Designing a minibinder against the MGS-like domain of carbamoyl phosphate synthase

A phenylalanine flanked by arginines stands on one helix of the MGS-like domain of the carbamoyl phosphate synthase large chain from Lachnoclostridium phytofermentans. From there, the site runs across a loop to a second helix bearing alanine and leucines. The binder is a 74-residue protein that lays two helices over this surface. All structures and effects described here come from computation, and none has been confirmed by experiment.

Target sequence: INLPKHKKMILTVKDADKLEAVSVGRRFKALGYEIYATRSTARVLKENGVDAIPVQKVDGESPTILDLLLGHEIDLVVDTPTQGRDKSRDGFVIRRMSIETGVTCLTSLDTANALLTSLENVADGELSLIDIARI

Starting binder sequence: DNKKLKKKLYKILLKIFLDFIKKQQEKEYELYKYFEGEGFSEDDFIEIENYFEKPEEFFVKIVYPILDEIEKIQ

The two are predicted to dock like this:
């Protein structure tokens, strides 16, 4: 499995997860990731001192999340969807496109935290996900 | 040196983690293609997605105890 070497990620979470997403975002920033986030997620991140580039999911001002995925610029997607009938079609499209483009897509912050713990303990500023895959 | 051992164990766990997620995504993609071929709409896929087991959450429940044990290595 090859991950692109861009250290760029998408972070978009449901309202209930927005405060925990601050912790997740801060940890990824410390590992050197550039974060693209949907507008409401980006607002919460910025309000809490975590830099994030606000983007739209599918339609709107370029680049959208879909554009970034299709351009193979994204290493990781963290997308916690709203459950039930409120689940958006744009969120579904993003999750499906992540799968189709081969980008790892995590759908819970528990999973993201497990990944972060592992990355933080192998990363001393010199390793990436691609370097680990070559072991 | 136990620091090198811990780092190697985290690397192995990370690789297993990423491989597991990738395989589950490939399985989900195959299911999407199957249902699309049967004429299911995007609304149908979204509703079906609610009923899929989330393997990442199951994996996290198993993986967190392993992470904790690796952290205890002196």
């Amino acid at each position: 499995i090859n991950l692109p070497k861009h250290k760029k990620m998408i972070l978009t979470v449901k309202d209930a997860d927005k405060l925990e997403a601050v912790s997740v975002g801060r940890r990824f920033k410390a590992l050197g990731y550039e974060i693209y986030a949907t507008r409401s997620t980006a607002r919460v991140l910025k309000e809490n001192g975590v830099d994030a580039i606000p983007v739209q999911k599918v339609d709107g001002e370029s680049p959208t999340i879909l554009d970034l995925l299709l351009g193979h610029e994204i290493d990781l997607v963290v997308d916690t969807p709203t459950q039930g009938r409120d689940k958006s079609r744009d969120g579904f499209v993003i999750r499906r496109m992540s799968i189709e483009t081969g980008v790892t897509c995590l759908t819970s912050l528990d999973t993201a935290n497990a990944l972060l713990t592992s990355l933080e303990n192998v990363a001393d500023g010199e390793l990436s996900l691609i370097d680990i895959a070559r072991i | 040196d136990n620091k090198k051992l811990k780092k190697k164990l985290y690397k192995i766990l990370l690789k297993i983690f990423l491989d597991f997620i990738k395989k589950q995504q490939e399985k989900e993609y195959e299911l999407y293609k199957y249902f699309e071929g049967e004429g299911f709409s995007e609304d149908d896929f979204i509703e079906i997605e609610n009923y899929f087991e989330k393997p990442e959450e199951f994996f996290v429940k198993i993986v967190y105890p392993i992470l904790d044990e690796i952290e205890k290595i002196q």

The phenylalanine is the target's F92. Every target residue mentioned is numbered above 80, so lower numbers, including all mutations, belong to the binder. Each variant is built on and compared with the reference, the best design so far, which at first is the starting binder.

F17M, in the binder's first helix, is predicted to boost binding. The phenylalanine lies against the target's L106, T111 and L115, whereas methionine keeps L115 and turns toward A114. Nearby, L14 and L18 gain contact with L115 and I21 reaches T104, although the E36 salt bridge to R96 is lost. A flexible chain may let its neighbors settle around L115 more easily than a rigid ring does. This variant becomes the reference.

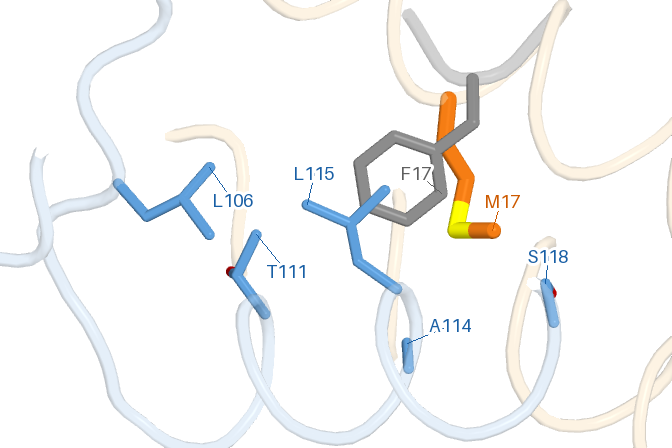
F17M beside the target's L106, T111, A114 and L115, with the old side chain in gray, the new one in orange and target residues in blue. Each close-up shows one of several predicted models, with close polar atoms joined by dashes; some don't hold up in repeat predictions, and the text doesn't count them.

With F45L, in the second helix, predicted affinity rises. Both side chains rest against the target's F92, but with leucine present, E49 also reaches that ring and the E36 salt bridge to R96 returns. The smaller residue probably keeps the hydrophobic contact while leaving room for others to approach. F45L joins the reference.

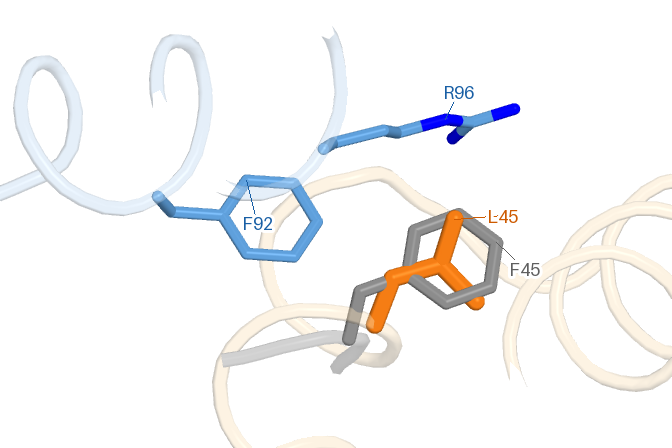
F45L with the target's F92 and R96.

V63F, further along the second helix, is predicted to be neutral. Valine only grazes the target's A114, and phenylalanine finds no lasting partner, so the added bulk contributes no direct contact. Small gains elsewhere accompany the loss of the K7 salt bridge to D124. Valine stays.

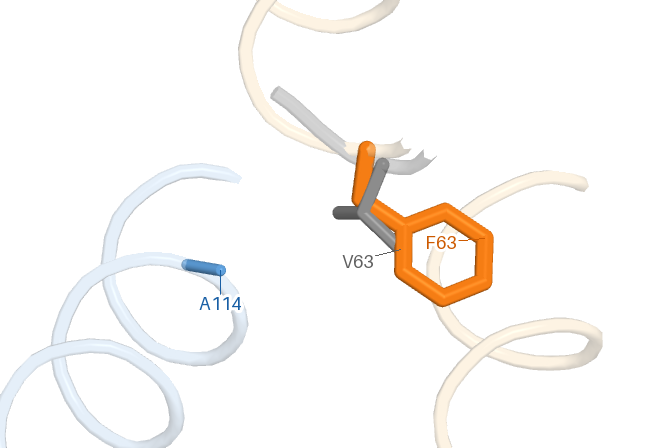
V63F near the target's A114.

I21Y leaves predicted affinity about the same. This first-helix position faces T104 and L106 in the target's loop, and tyrosine touches them just as isoleucine does. Y64 loses its hydrogen bonds to the backbone of D110 and A114. The loop seems to accommodate a ring without rewarding it, and the reference keeps isoleucine.

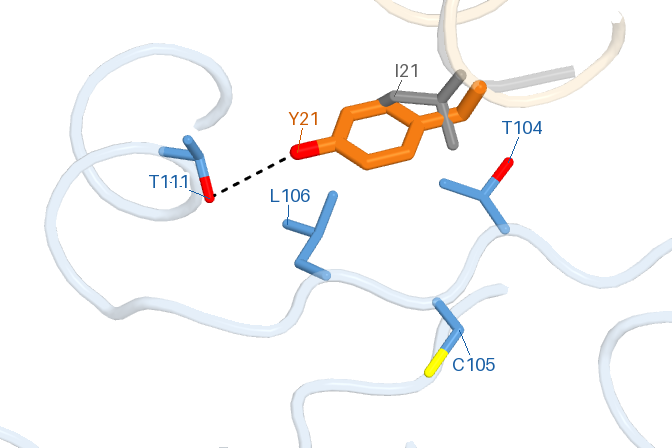
I21Y facing the target's T104, C105 and L106.

Y29L comes out level in the prediction. Leucine takes over the tyrosine's first-helix contacts with the target's I99 and E100, suggesting that neither the ring nor its hydroxyl is essential. E28 gains a salt bridge to R95, while I21 slips away from L106. The mutation is not kept.

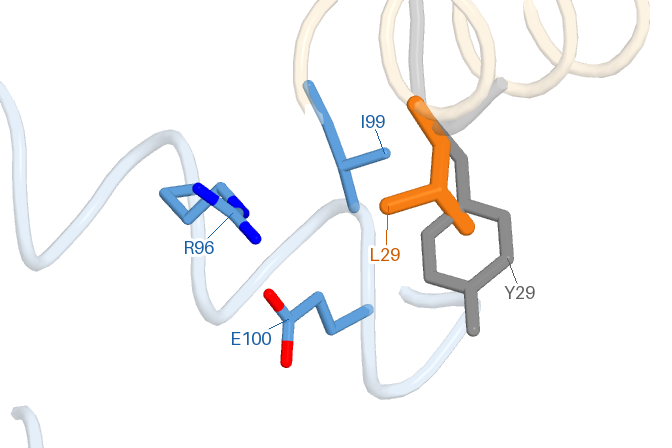
Y29L alongside the target's R96, I99 and E100.

Y32G is predicted to diminish binding. From the first helix, tyrosine covers the target's F92 and R96, while glycine, with no side chain, hardly reaches even R96. E49 and N50 also lose their polar links to K87. Leaving F92 less covered is a likely cost, and glycine's flexibility may loosen the helix too. Tyrosine remains.

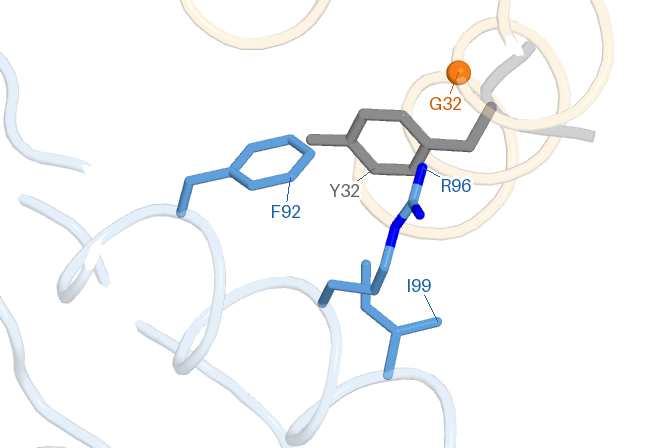
Y32G opposite the target's F92, R96 and I99.

For L67M, late in the second helix, predicted affinity holds steady. Methionine preserves leucine's contact with the target's A114 and extends to T117, which Y10 now touches as well, while Y64 loses its hydrogen bond to the A114 backbone. The longer reach brings no net advantage, so leucine is retained.

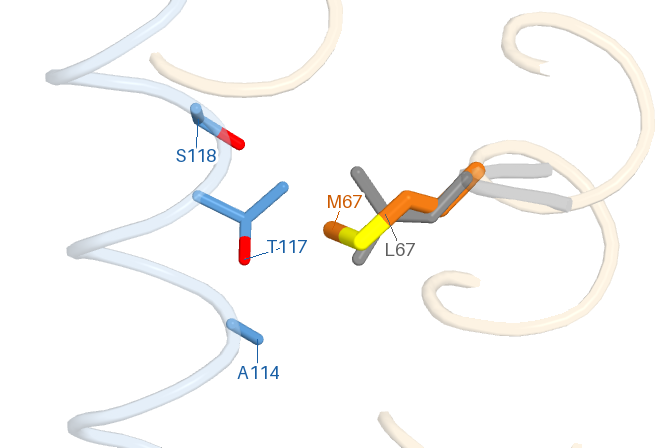
L67M near the target's A114, T117 and S118.

I46V is predicted to have a neutral effect. Isoleucine, on the second helix, contacts the target's K87, R89 and F92. The shorter valine gives up R89, keeps the others and shows a backbone hydrogen bond to K87. Either branched side chain appears adequate beside F92, and the reference is unchanged.

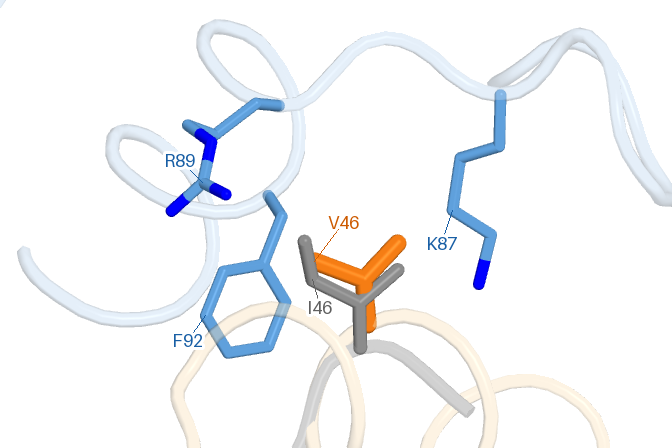
I46V among the target's K87, R89 and F92.

Y32L comes out neither ahead nor behind in the prediction. Leucine lets go of the target's R96 but still meets F92. Set beside the glycine variant, this suggests that position 32 needs a hydrophobic side chain large enough to reach F92, and that aromatic character is optional. The reference keeps tyrosine.

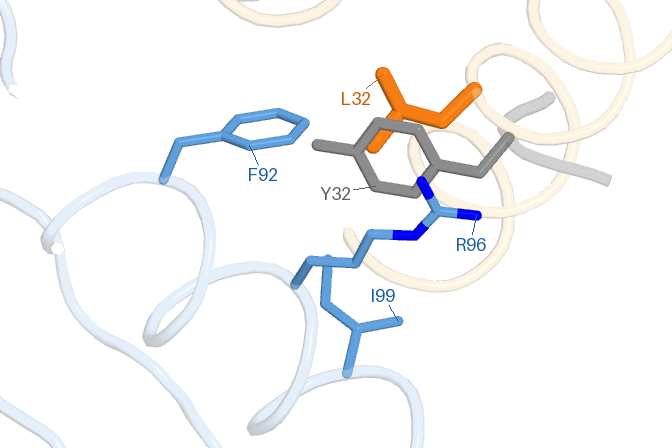
Y32L with the target's F92, R96 and I99.

With L18I, in the first helix, predicted affinity is essentially unchanged. Leucine spans the target's L115, L129, I132 and A133, whereas isoleucine, which branches closer to the backbone, retains only L115. L14 also loses I132, and K15 parts from I135. The contacts do not explain why these losses cost so little. Leucine stays.

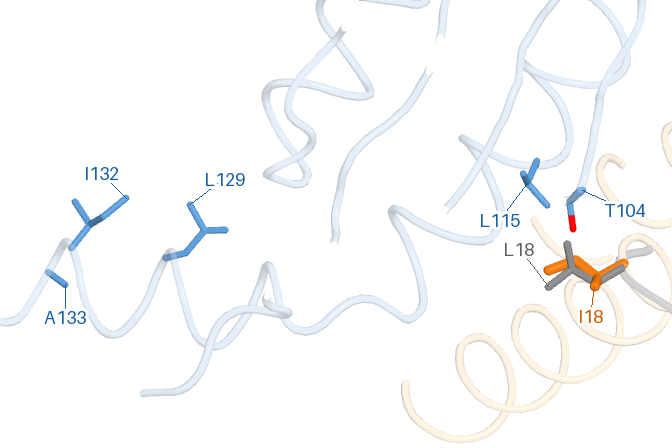
L18I amid the target's L115, L129, I132 and A133.

P55I, in the second helix, comes out ahead in the prediction. Proline only brushes the target's T111, and isoleucine has no consistent partner, so direct contact does not explain the gain. Elsewhere, K11 reaches I132, E28 pairs with R95, and E49 loses its salt bridges to K87 and R95. Proline cannot donate a backbone hydrogen bond, and replacing it may let the helix sit differently. The reference now carries F17M+F45L+P55I.

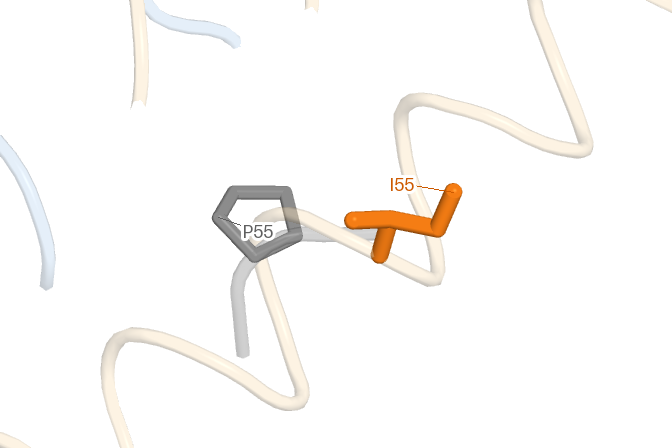
P55I, with the old binder laid onto the new pose and no target residue close enough to draw.

Y29L, now made on this updated reference, is again predicted to be neutral. Leucine matches the tyrosine's contacts with the target's I99 and E100, this time without shifts elsewhere. Agreement across two backgrounds strengthens the inference that either side chain suits this spot. Tyrosine is retained.

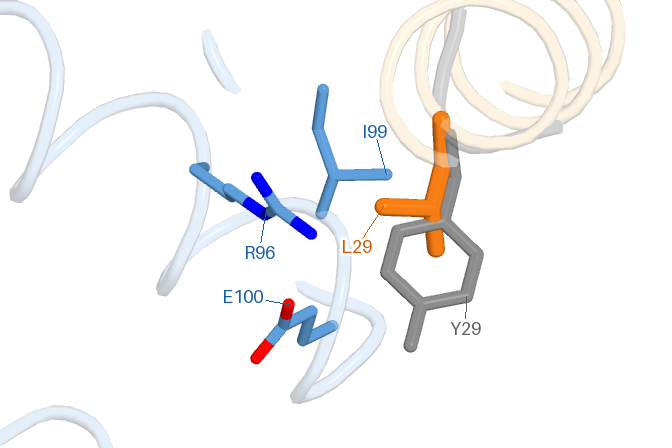
Y29L in the updated reference, beside the target's R96, I99 and E100.

Y64N makes no real difference to predicted affinity. The second-helix tyrosine lies against the target's D110 and A114 and hydrogen-bonds to their backbone, while the shorter asparagine scarcely reaches A114. Those bonds may be worth little because water can satisfy the same groups. The mutation is left out.

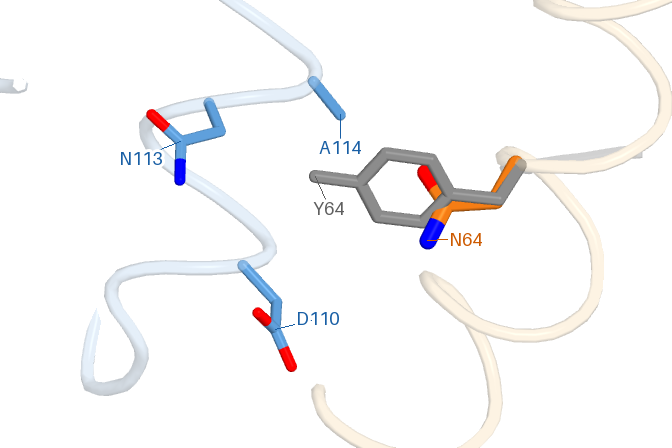
Y64N near the target's D110, N113 and A114.

With L14K, predicted affinity decreases. The first-helix leucine nestles among the target's L115, S118, L119 and I132. Lysine keeps S118 and L119 and touches V122, but loses L115 and I132, and K15 loses its hydrogen bonds to the backbone of A133 and I135. A charged tip is probably a poor match for this largely hydrophobic hollow. Leucine stays in the reference.

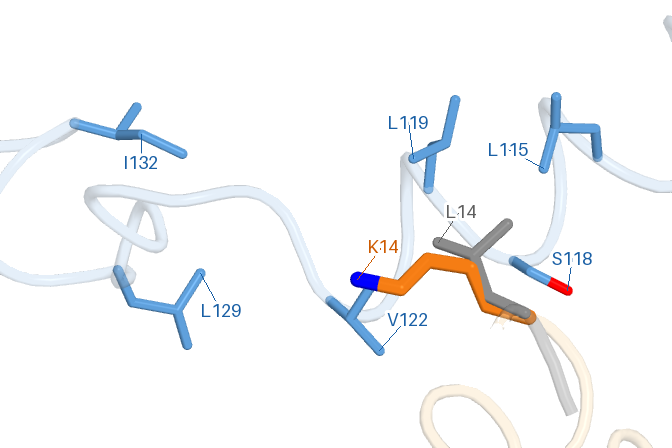
L14K among the target's L115, S118, L119, V122 and I132.

L45K is predicted to be strongly deleterious. Lysine still touches the target's F92, as leucine does, but it brings a positive charge into a region already lined by K87, R89, R95 and R96. E42 loses both its salt bridge to R89 and its contact with F92, while F40 and F52 make new contacts. Repulsion and the cost of partly burying a charge plausibly account for the drop. The reference keeps leucine.

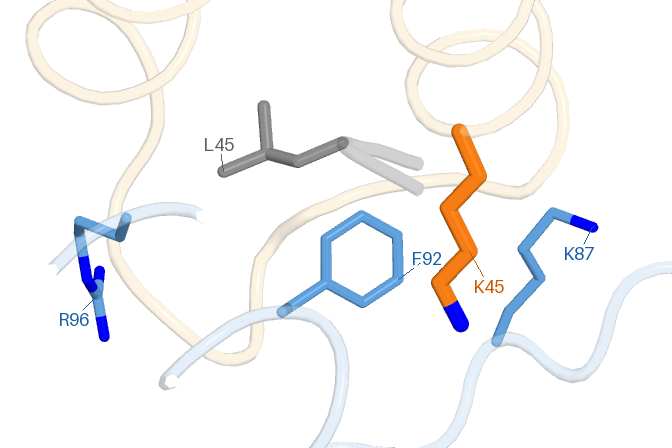
L45K beside the target's K87, F92 and R96.

E49R, one helical turn further on, leaves predicted affinity much as it is. Arginine lies along the target's K87, F92 and R95 as glutamate does, despite placing like charge near K87, and I46 loses touch with K87. Glutamate makes no salt bridge in the current reference, so this position may contribute mostly through its carbon chain, with the charge free to face water. Glutamate remains.

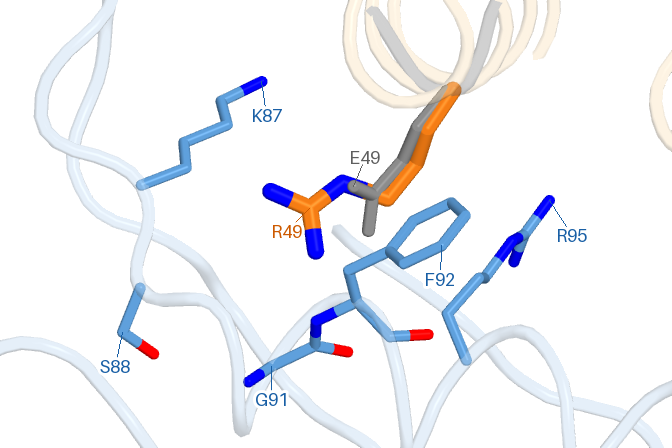
E49R next to the target's K87, F92 and R95.

With L14W, predicted affinity falls sharply. Tryptophan keeps the target's S118, L119 and I132 but loses L115, and K15 again gives up its backbone partners A133 and I135. The large ring probably cannot seat where leucine does. Both replacements at position 14 lose L115 and disturb K15, suggesting that shape matters here as well as hydrophobicity. The mutation is not adopted.

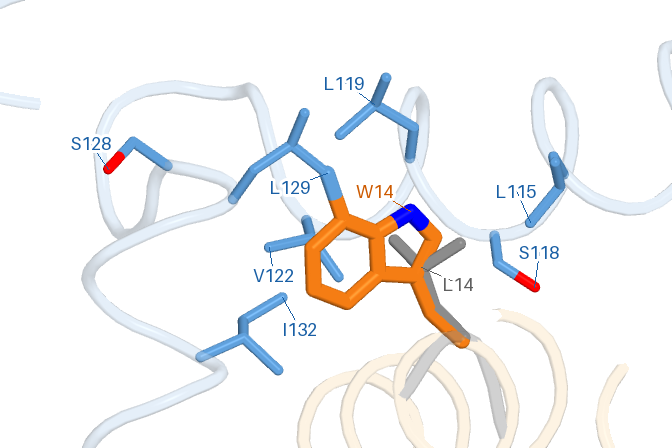
L14W against the target's L115, S118, L119 and I132.

The best design overall is F17M+F45L+P55I, which comes out far ahead of the starting binder in the prediction and has a confidently modelled interface.

Final binder sequence: DNKKLKKKLYKILLKIMLDFIKKQQEKEYELYKYFEGEGFSEDDLIEIENYFEKIEEFFVKIVYPILDEIEKIQ

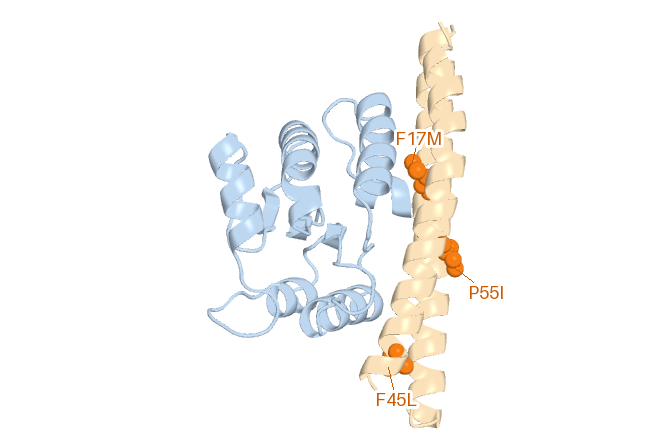
The final complex, with the target in pale blue, the binder in pale orange and the side chains that differ from the start as orange spheres.

The predictions favor a binder that fits two hydrophobic regions of this target with moderately sized side chains. Around the target's L115, L119 and I132, they favor leucine at binder position 14 and flexible methionine at 17, with leucine or isoleucine at 18. Around the target's F92, they favor leucine at 45, tyrosine or leucine at 32, and isoleucine or valine at 46. Isoleucine is preferred to proline at 55, apparently for indirect reasons.

Polar contacts surround these regions in the final model: Q25 bonds to the backbone of the target's V103 and C105, E56 bonds to T107 and T111, and E28, E36, E42 and E53 pair with R95, R96, R89 and K87, respectively. None of these binder residues is mutated here, so their individual worth is unknown. Positions 21, 29, 49, 63, 64 and 67 tolerate the replacements tried without a predicted gain. What the predictions disfavor is glycine at 32, lysine at 14 and, most strongly, a bulky tryptophan at 14 or a lysine at 45, against F92.